# Mutating a minibinder against a PX domain

The target is a PX domain-containing protein from bony vertebrates (Euteleostomi). The site of interest spans strands, helices and loops, and mixes exposed hydrophobic side chains with polar and charged ones.

Target sequence: MSIKHHTQSLARFYTVSEPRRHPRGHTVYKVTARIVSRRNPEDVQEIVVWKRYSDFKKLHKDLWQIHKNLYRHTELFPPFAKAIVFGRFDETVIEERRQCAEDLLQFSANIPALYNSKQFEDFFKVLSQGDLHLSSSPTIPC

Starting binder, 80 residues: QWEEFLRAMMSQGMSPEELFSMIQRQIVRLQNQIYAIIEEMQEGRGEMSEEERERKAEQIRQLFEQIEMLQELLEKIISQ

Predicted complex (target, then binder):
Amino acid sequence: MSIKHHTQSLARFYTVSEPRRHPRGHTVYKVTARIVSRRNPEDVQEIVVWKRYSDFKKLHKDLWQIHKNLYRHTELFPPFAKAIVFGRFDETVIEERRQCAEDLLQFSANIPALYNSKQFEDFFKVLSQGDLHLSSSPTIPC
Amino acid sequence: QWEEFLRAMMSQGMSPEELFSMIQRQIVRLQNQIYAIIEEMQEGRGEMSEEERERKAEQIRQLFEQIEMLQELLEKIISQ
């Protein structure tokens, strides 16, 4: 059993979906992680967290620092959404941000140095850290 | 074997981006197979023999091993 936890999880699926407009004007996205443990492959764990675009921006910055310090092909690291032109909050911007966020998670899911990082693990953290407790229904921050 | 595959693909002019994308797509395909097997095991819980459950569990383990090898290839690609 690895001390770093989840290094031995064999399948990690991440999706970013269900953009919702918060009354305060920012958009929140549903982030779903599905994790299959090698020890108990029949127990699919599902973790749901709700995140703002700024949360993904911070994660992107942190993972970029790790990636650029370890690897040469930095052009493969997913781009983050470009600056908002004139502050439009239409469906096009919301969808572009959703896709960039999902691309970041999917890219990171295949690279142990990224998905084992403290920053990546903290992004999904809830009260319990046990292998099987990750399927608890976290509070939606809406 | 994976080293020979990687060398052959890149010597034929496939870009690291193309190779990365191809391998990532294969990983997703393998993951979907794992979930399909898990769904079969859950649907057949009361009817499935212990021997059949163990066979499906071994299939899942083999798929995970393939995913791990492909993930190692992705890391090598980004390190070139």

The binder lays its second and third helices across this site. One end of the pair meets target Y71, H73, L76 and F107, the middle crosses target N110, and the other end reaches target F13, V36 and the loop around E42.

All structures and binding effects here come from a prediction model, not from laboratory measurements. Each step mutates the best design so far, called the parent, and is compared with it.

## Step 1: Q71N

Binder Q71, on helix 3, rests against target N110. Can a shorter amide do the same job?

Result: Predicted affinity falls, and the parent stays. The mutant cannot be placed reliably on the target, so it is only an inference that asparagine, one carbon shorter, lacks the necessary reach.

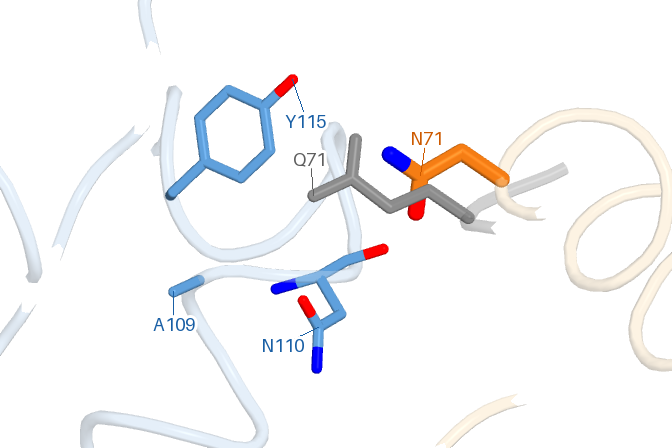
Q71N, with the old side chain in gray, the new one in orange, and target A109, N110 and Y115 in blue. The close-ups each come from a single predicted structure, whose polar contacts are dashed; the text counts only contacts that most of the models share.

## Step 2: I77F

Binder I77, on helix 3, only grazes target H73. What does an aromatic ring do here?

Result: The mutation is predicted to be harmless but offers no gain, so it is dropped. The binding geometry is uncertain, leaving the ring's contacts unknown.

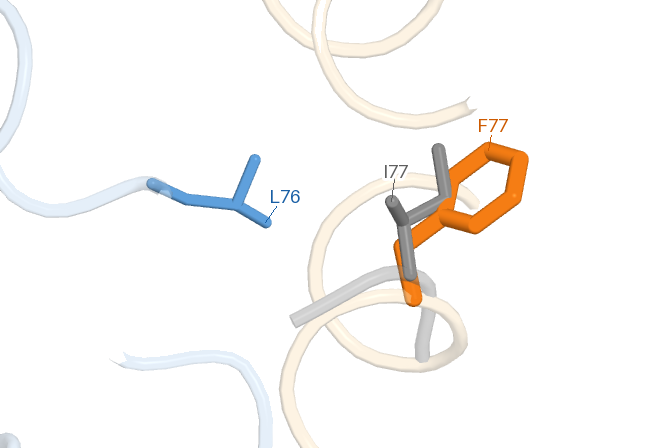
I77F beside target L76.

## Step 3: Q42R

On helix 2, binder Q42 makes marginal contact with target E42. How does a positive charge fare near this acid?

Result: Predicted affinity hardly moves, and glutamine stays. The arginine lies against target V44 and forms no salt bridge, a reminder that nearby opposite charges need not pair.

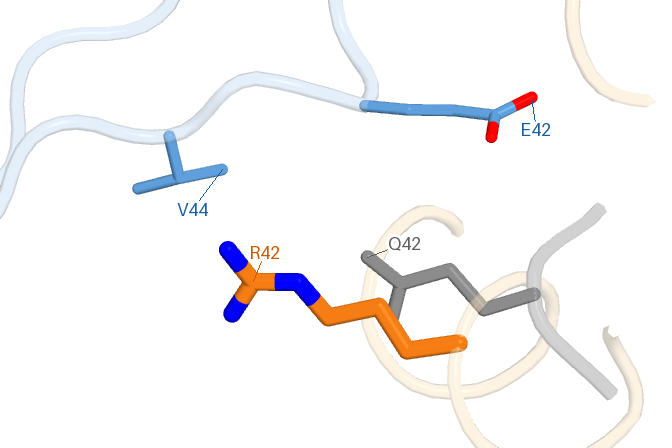
Q42R with target E42 and V44.

## Step 4: Q31Y

Binder Q31, on helix 2, sits against target F13. What happens when ring meets ring?

Result: The predicted effect is neutral, so the parent is retained. Tyrosine also contacts target F13, while binder Y35 loses that contact and gains a hydrogen bond to target R34. These changes may cancel out.

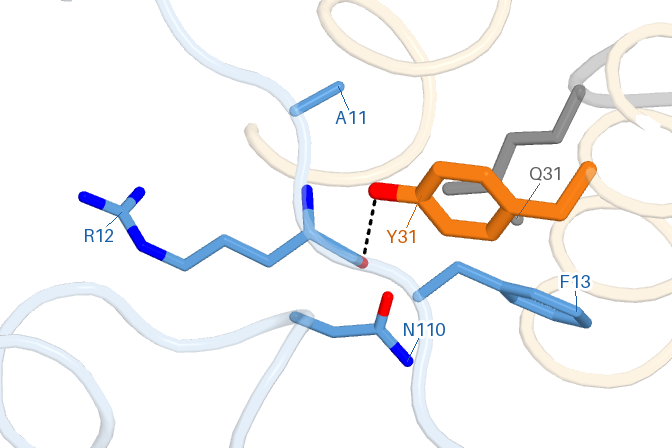
Q31Y with target A11, R12, F13 and N110.

## Step 5: E75K

Binder E75, on helix 3, leans on target Y71 and hydrogen-bonds to it. What does reversing its charge do?

Result: The modelled interaction is about as strong as before, and glutamate stays. Lysine finds no lasting partner, which suggests that the contact with target Y71 is dispensable in this parent.

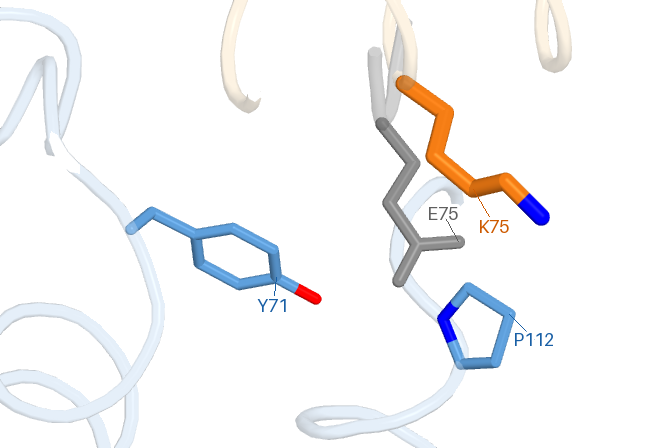
E75K near target Y71 and P112.

## Step 6: Q31H+R53Q+E68Y+Q71K

Binder Q31 and Q71 touch target F13 and N110, respectively. On helix 3, binder R53 and E68 form salt bridges with target E42 and R38. What if all four change together?

Result: The combination is predicted to be harmful and is discarded. No dependable complex emerges. Removing the salt bridges is a plausible cause, but no single mutation can be blamed.

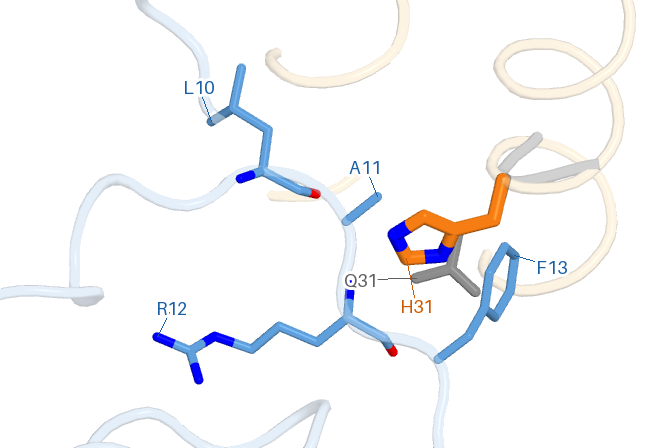
Q31H, overlaid on the parent's pose, with target L10, A11, R12 and F13.

## Step 7: F64K

Binder F64, on helix 3, covers target L10, A11 and V36. Can lysine take its place?

Result: The modelled interaction gets weaker, so phenylalanine remains. The mutant's placement is uncertain, but a flexible, charged side chain is probably a poor partner for this hydrophobic patch.

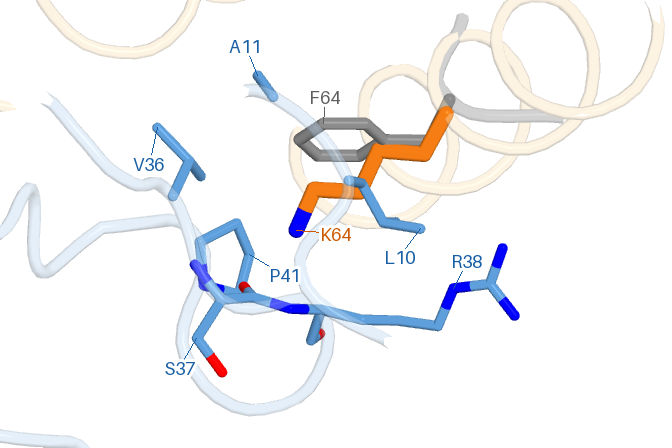
F64K, overlaid on the parent's pose, with target L10, A11, V36 and R38.

## Step 8: I78L

Near the end of helix 3, binder I78 nestles against target Y71 and I111, while its backbone hydrogen-bonds to that of target R72 and H73. Does moving the side chain's branch point matter?

Result: Predicted affinity rises, and I78L joins the parent. Leucine preserves those contacts and also reaches target L76. Branching farther from the backbone seems to fit this hydrophobic cluster better.

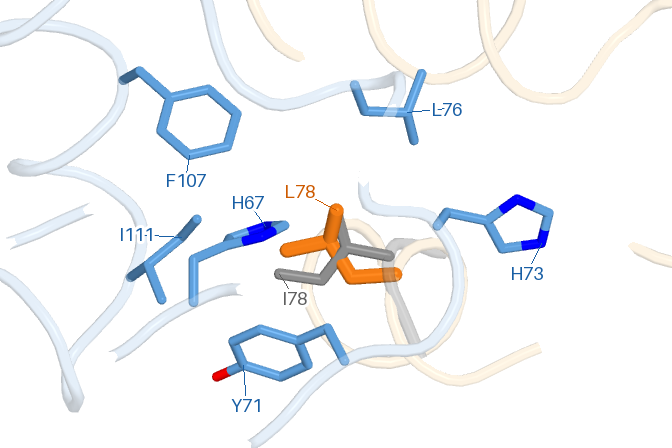
I78L among target Y71, H73, L76, F107 and I111.

## Step 9: Q24M

Binder Q24, on helix 2, brushes target F107 and N110. How does a nonpolar side chain of similar length compare?

Result: Predicted binding is essentially unchanged, and the mutation is left behind. Methionine settles against target N110 as binder L74 loses its contact there, apparently an even trade.

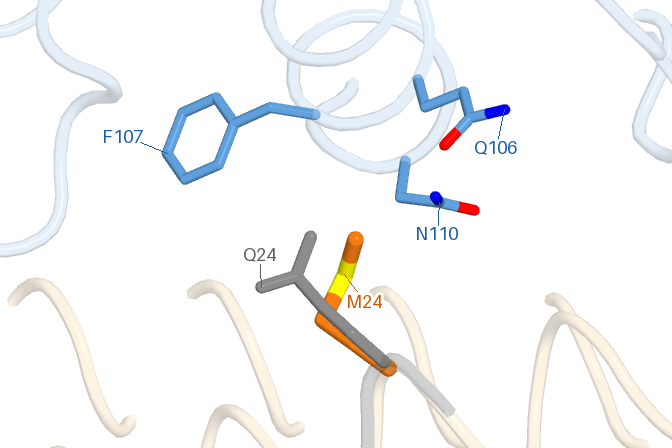
Q24M with target Q106, F107 and N110.

## Step 10: Q31K

Binder Q31 still lies against target F13. What does a longer, positively charged side chain do here?

Result: The predicted effect is positive, and Q31K is carried forward. Lysine keeps the contact with target F13 and donates a hydrogen bond to the backbone of target R12, although binder I38 loses touch with target P41. Tyrosine made no such backbone bond, which may explain the difference.

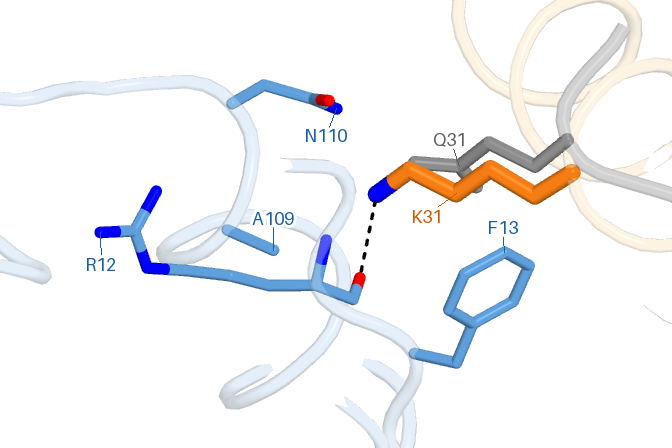
Q31K with target R12, F13, A109 and N110.

## Step 11: I27M+R53S+L74I+I77Q

Binder I27 on helix 2 and L74 on helix 3 both contact target N110. Binder R53 pairs with target E42, and binder I77 skims target H73 and L76. What comes of replacing them together?

Result: Predicted affinity falls, and none is kept. In the binder, S53 loses the salt bridge, M27 and Q77 make only faint contact, and I74 stays on target N110. The hydrogen bond to target N110 passes from binder Q71 to K31, and backbone bonds to target R72 and H73 disappear. The individual contributions cannot be separated.

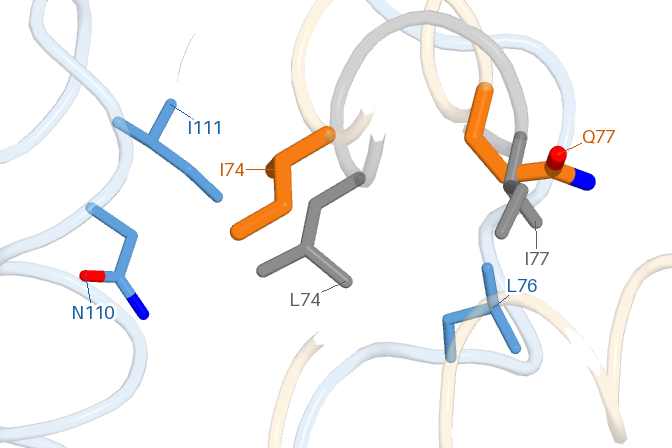
L74I+I77Q with target L76, N110 and I111.

## Step 12: F20R

Binder F20, on helix 2, lies against the hydrophobic target residues L76 and F107. How does arginine fare in that setting?

Result: The modelled interaction gets stronger, making this the new parent. Arginine still contacts target F107 and hydrogen-bonds to the backbone of target L76. Its carbon stem likely replaces some of the ring's packing while its tip satisfies a carbonyl.

Elsewhere, binder L78 gains target F107, binder F64 loses target L10, and the backbone bond from binder Q80 moves from target R72 to H73.

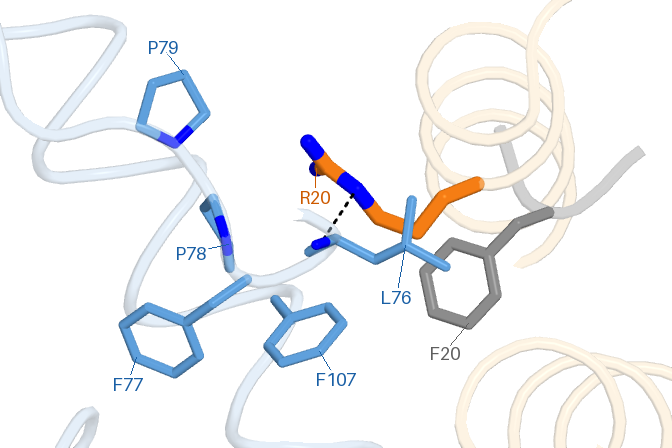
F20R with target L76, F77, P78, P79 and F107.

## Step 13: L78F

Binder L78 now sits among target Y71, L76, F107 and I111. Does a larger hydrophobic residue suit this cluster?

Result: Predicted affinity falls sharply, and leucine stays. There is no trustworthy pose to inspect, but the rigid ring may be too bulky for a space that accepts isoleucine and leucine.

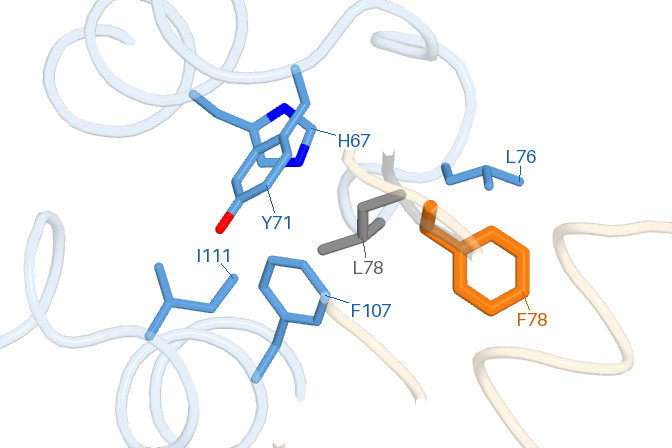
L78F, overlaid on the parent's pose, with target H67, Y71, L76, F107 and I111.

## Step 14: P16A+Y35M+M41L+Q80D

Along helix 2, binder P16 touches target L76, and binder M41 touches target E42. Between them, binder Y35 contacts target F13 and R34, hydrogen-bonding to the latter. The binder's terminal Q80 has a backbone hydrogen bond to target H73. What is the joint effect of changing them?

Result: The set is predicted to be helpful, and all four enter the parent. Binder A16, L41 and D80 retain their predecessors' contacts, while binder M35 keeps target F13 but gives up target R34. These contacts do not explain the gain, and no mutation can be credited alone.

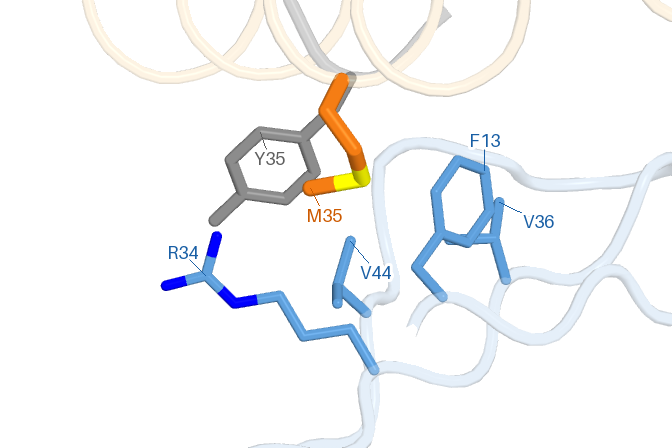
Y35M with target F13, R34, V36 and V44.

## Step 15: E17R

Binder E17, early in helix 2, rests on target L76, next to target E75. Does the opposite charge make a difference?

Result: The swap is predicted to be harmless, with no benefit to carry forward. Arginine only glances off target E75 and L76, forming no salt bridge.

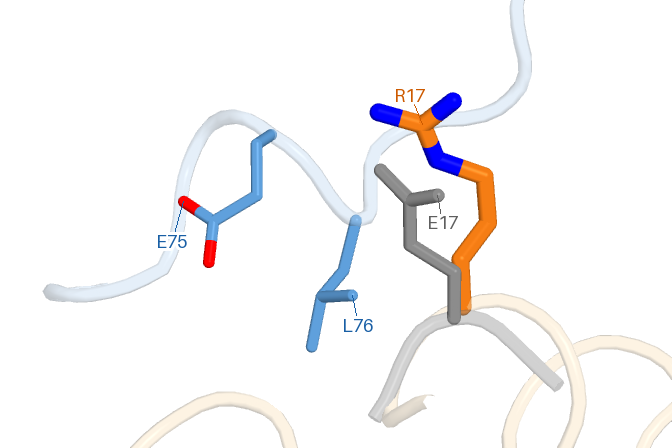
E17R beside target E75 and L76.

## Step 16: I77V

Binder I77 lightly touches target H73 and L76. What does trimming it by one carbon do?

Result: Predicted affinity stays about level, and the parent is unchanged. Valine makes the same faint contacts, though binder E17 loses target L76. Together with I77F, this suggests a tolerant position at the interface's edge.

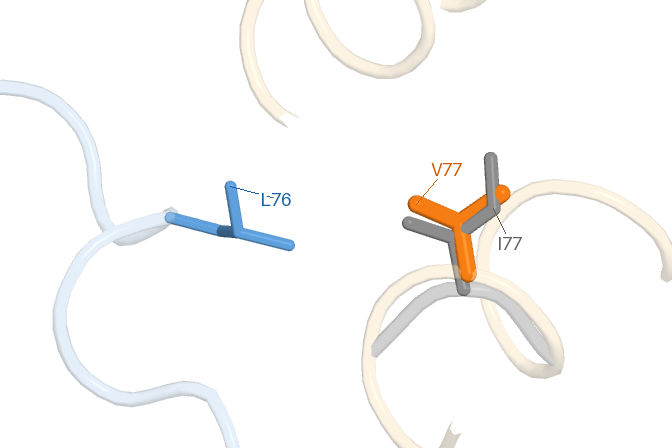
I77V beside target L76.

## Step 17: L74A

Binder L74 now presses against target F107 and N110. Is alanine's methyl group enough here?

Result: The predicted effect is strongly negative, so leucine is retained. Alanine has no stable contact, and the binder shifts. Its A16, E17 and R20 lose interactions with target L76, while its I38 meets target F13 and its Q42 hydrogen-bonds to target R34 and E46. Leucine's bulk probably helps seat both helices.

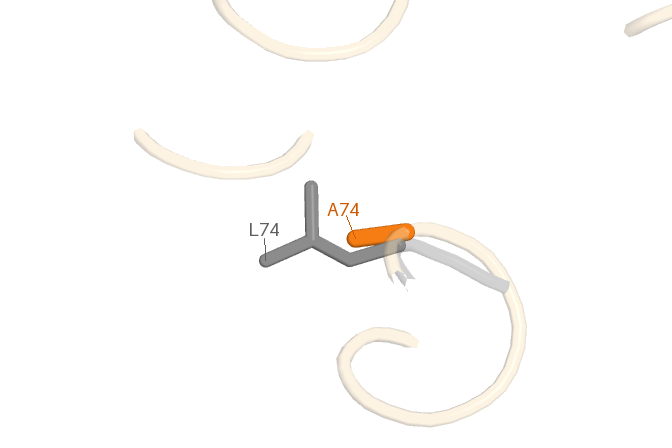
L74A, with the parent overlaid on the mutant's pose.

## Step 18: E75D

Binder E75 still contacts target Y71 and hydrogen-bonds to it. What if the charge stays but the side chain shortens?

Result: The modelled interaction gets much weaker, and the mutation is rejected. Aspartate loses hold of target Y71, binder A16 leaves target L76, and binder Q24 loses a hydrogen bond to the backbone of target D103.

Lysine also lost target Y71, without penalty in an earlier parent, so that loss alone is an incomplete explanation. Aspartate is less suited to helices than glutamate or lysine, which may contribute.

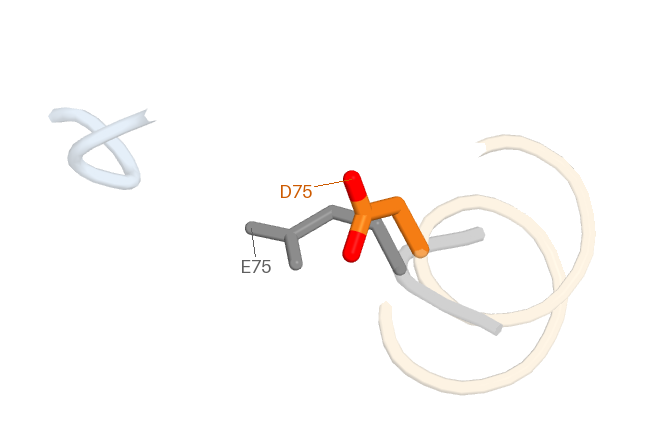
E75D, with the parent overlaid on the mutant's pose.

## The final design: P16A+F20R+Q31K+Y35M+M41L+I78L+Q80D

The best design comes from step 14 and includes the mutations from steps 8, 10 and 12. Its predicted binding is far stronger than the starting design's, and its interface is modelled with confidence.

Final sequence: QWEEFLRAMMSQGMSAEELRSMIQRQIVRLKNQIMAIIEELQEGRGEMSEEERERKAEQIRQLFEQIEMLQELLEKILSD

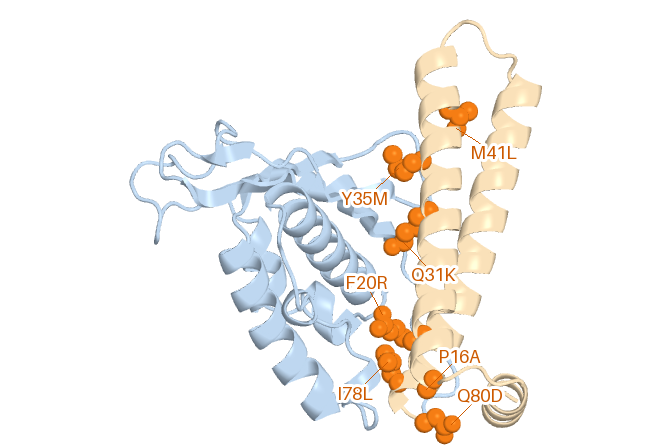
The final complex, with the target in pale blue, the binder in pale orange and the mutated side chains as orange spheres.

## What this target wants from a binder

The predictions favor well-fitted aliphatic side chains on helix 3. Binder L78 fills the cluster of target Y71, L76, F107 and I111, with binder L74 alongside on target F107 and N110. On the same helix, they favor keeping the hydrophobic F64 near target A11 and the full length of Q71 against target N110.

On helix 2, they favor long side chains that combine packing with a hydrogen bond to the target backbone: binder R20 reaches target L76, and binder K31 reaches target R12. Binder A16, M35, L41 and D80 are supported only as a group. Simply placing arginine near a target acid, at binder position 17 or 42, brings no predicted gain, and binder position 77 tolerates several hydrophobic shapes.

The predictions argue against phenylalanine at binder position 78, alanine at 74 and aspartate at 75 most strongly, and also against lysine at 64 and asparagine at 71.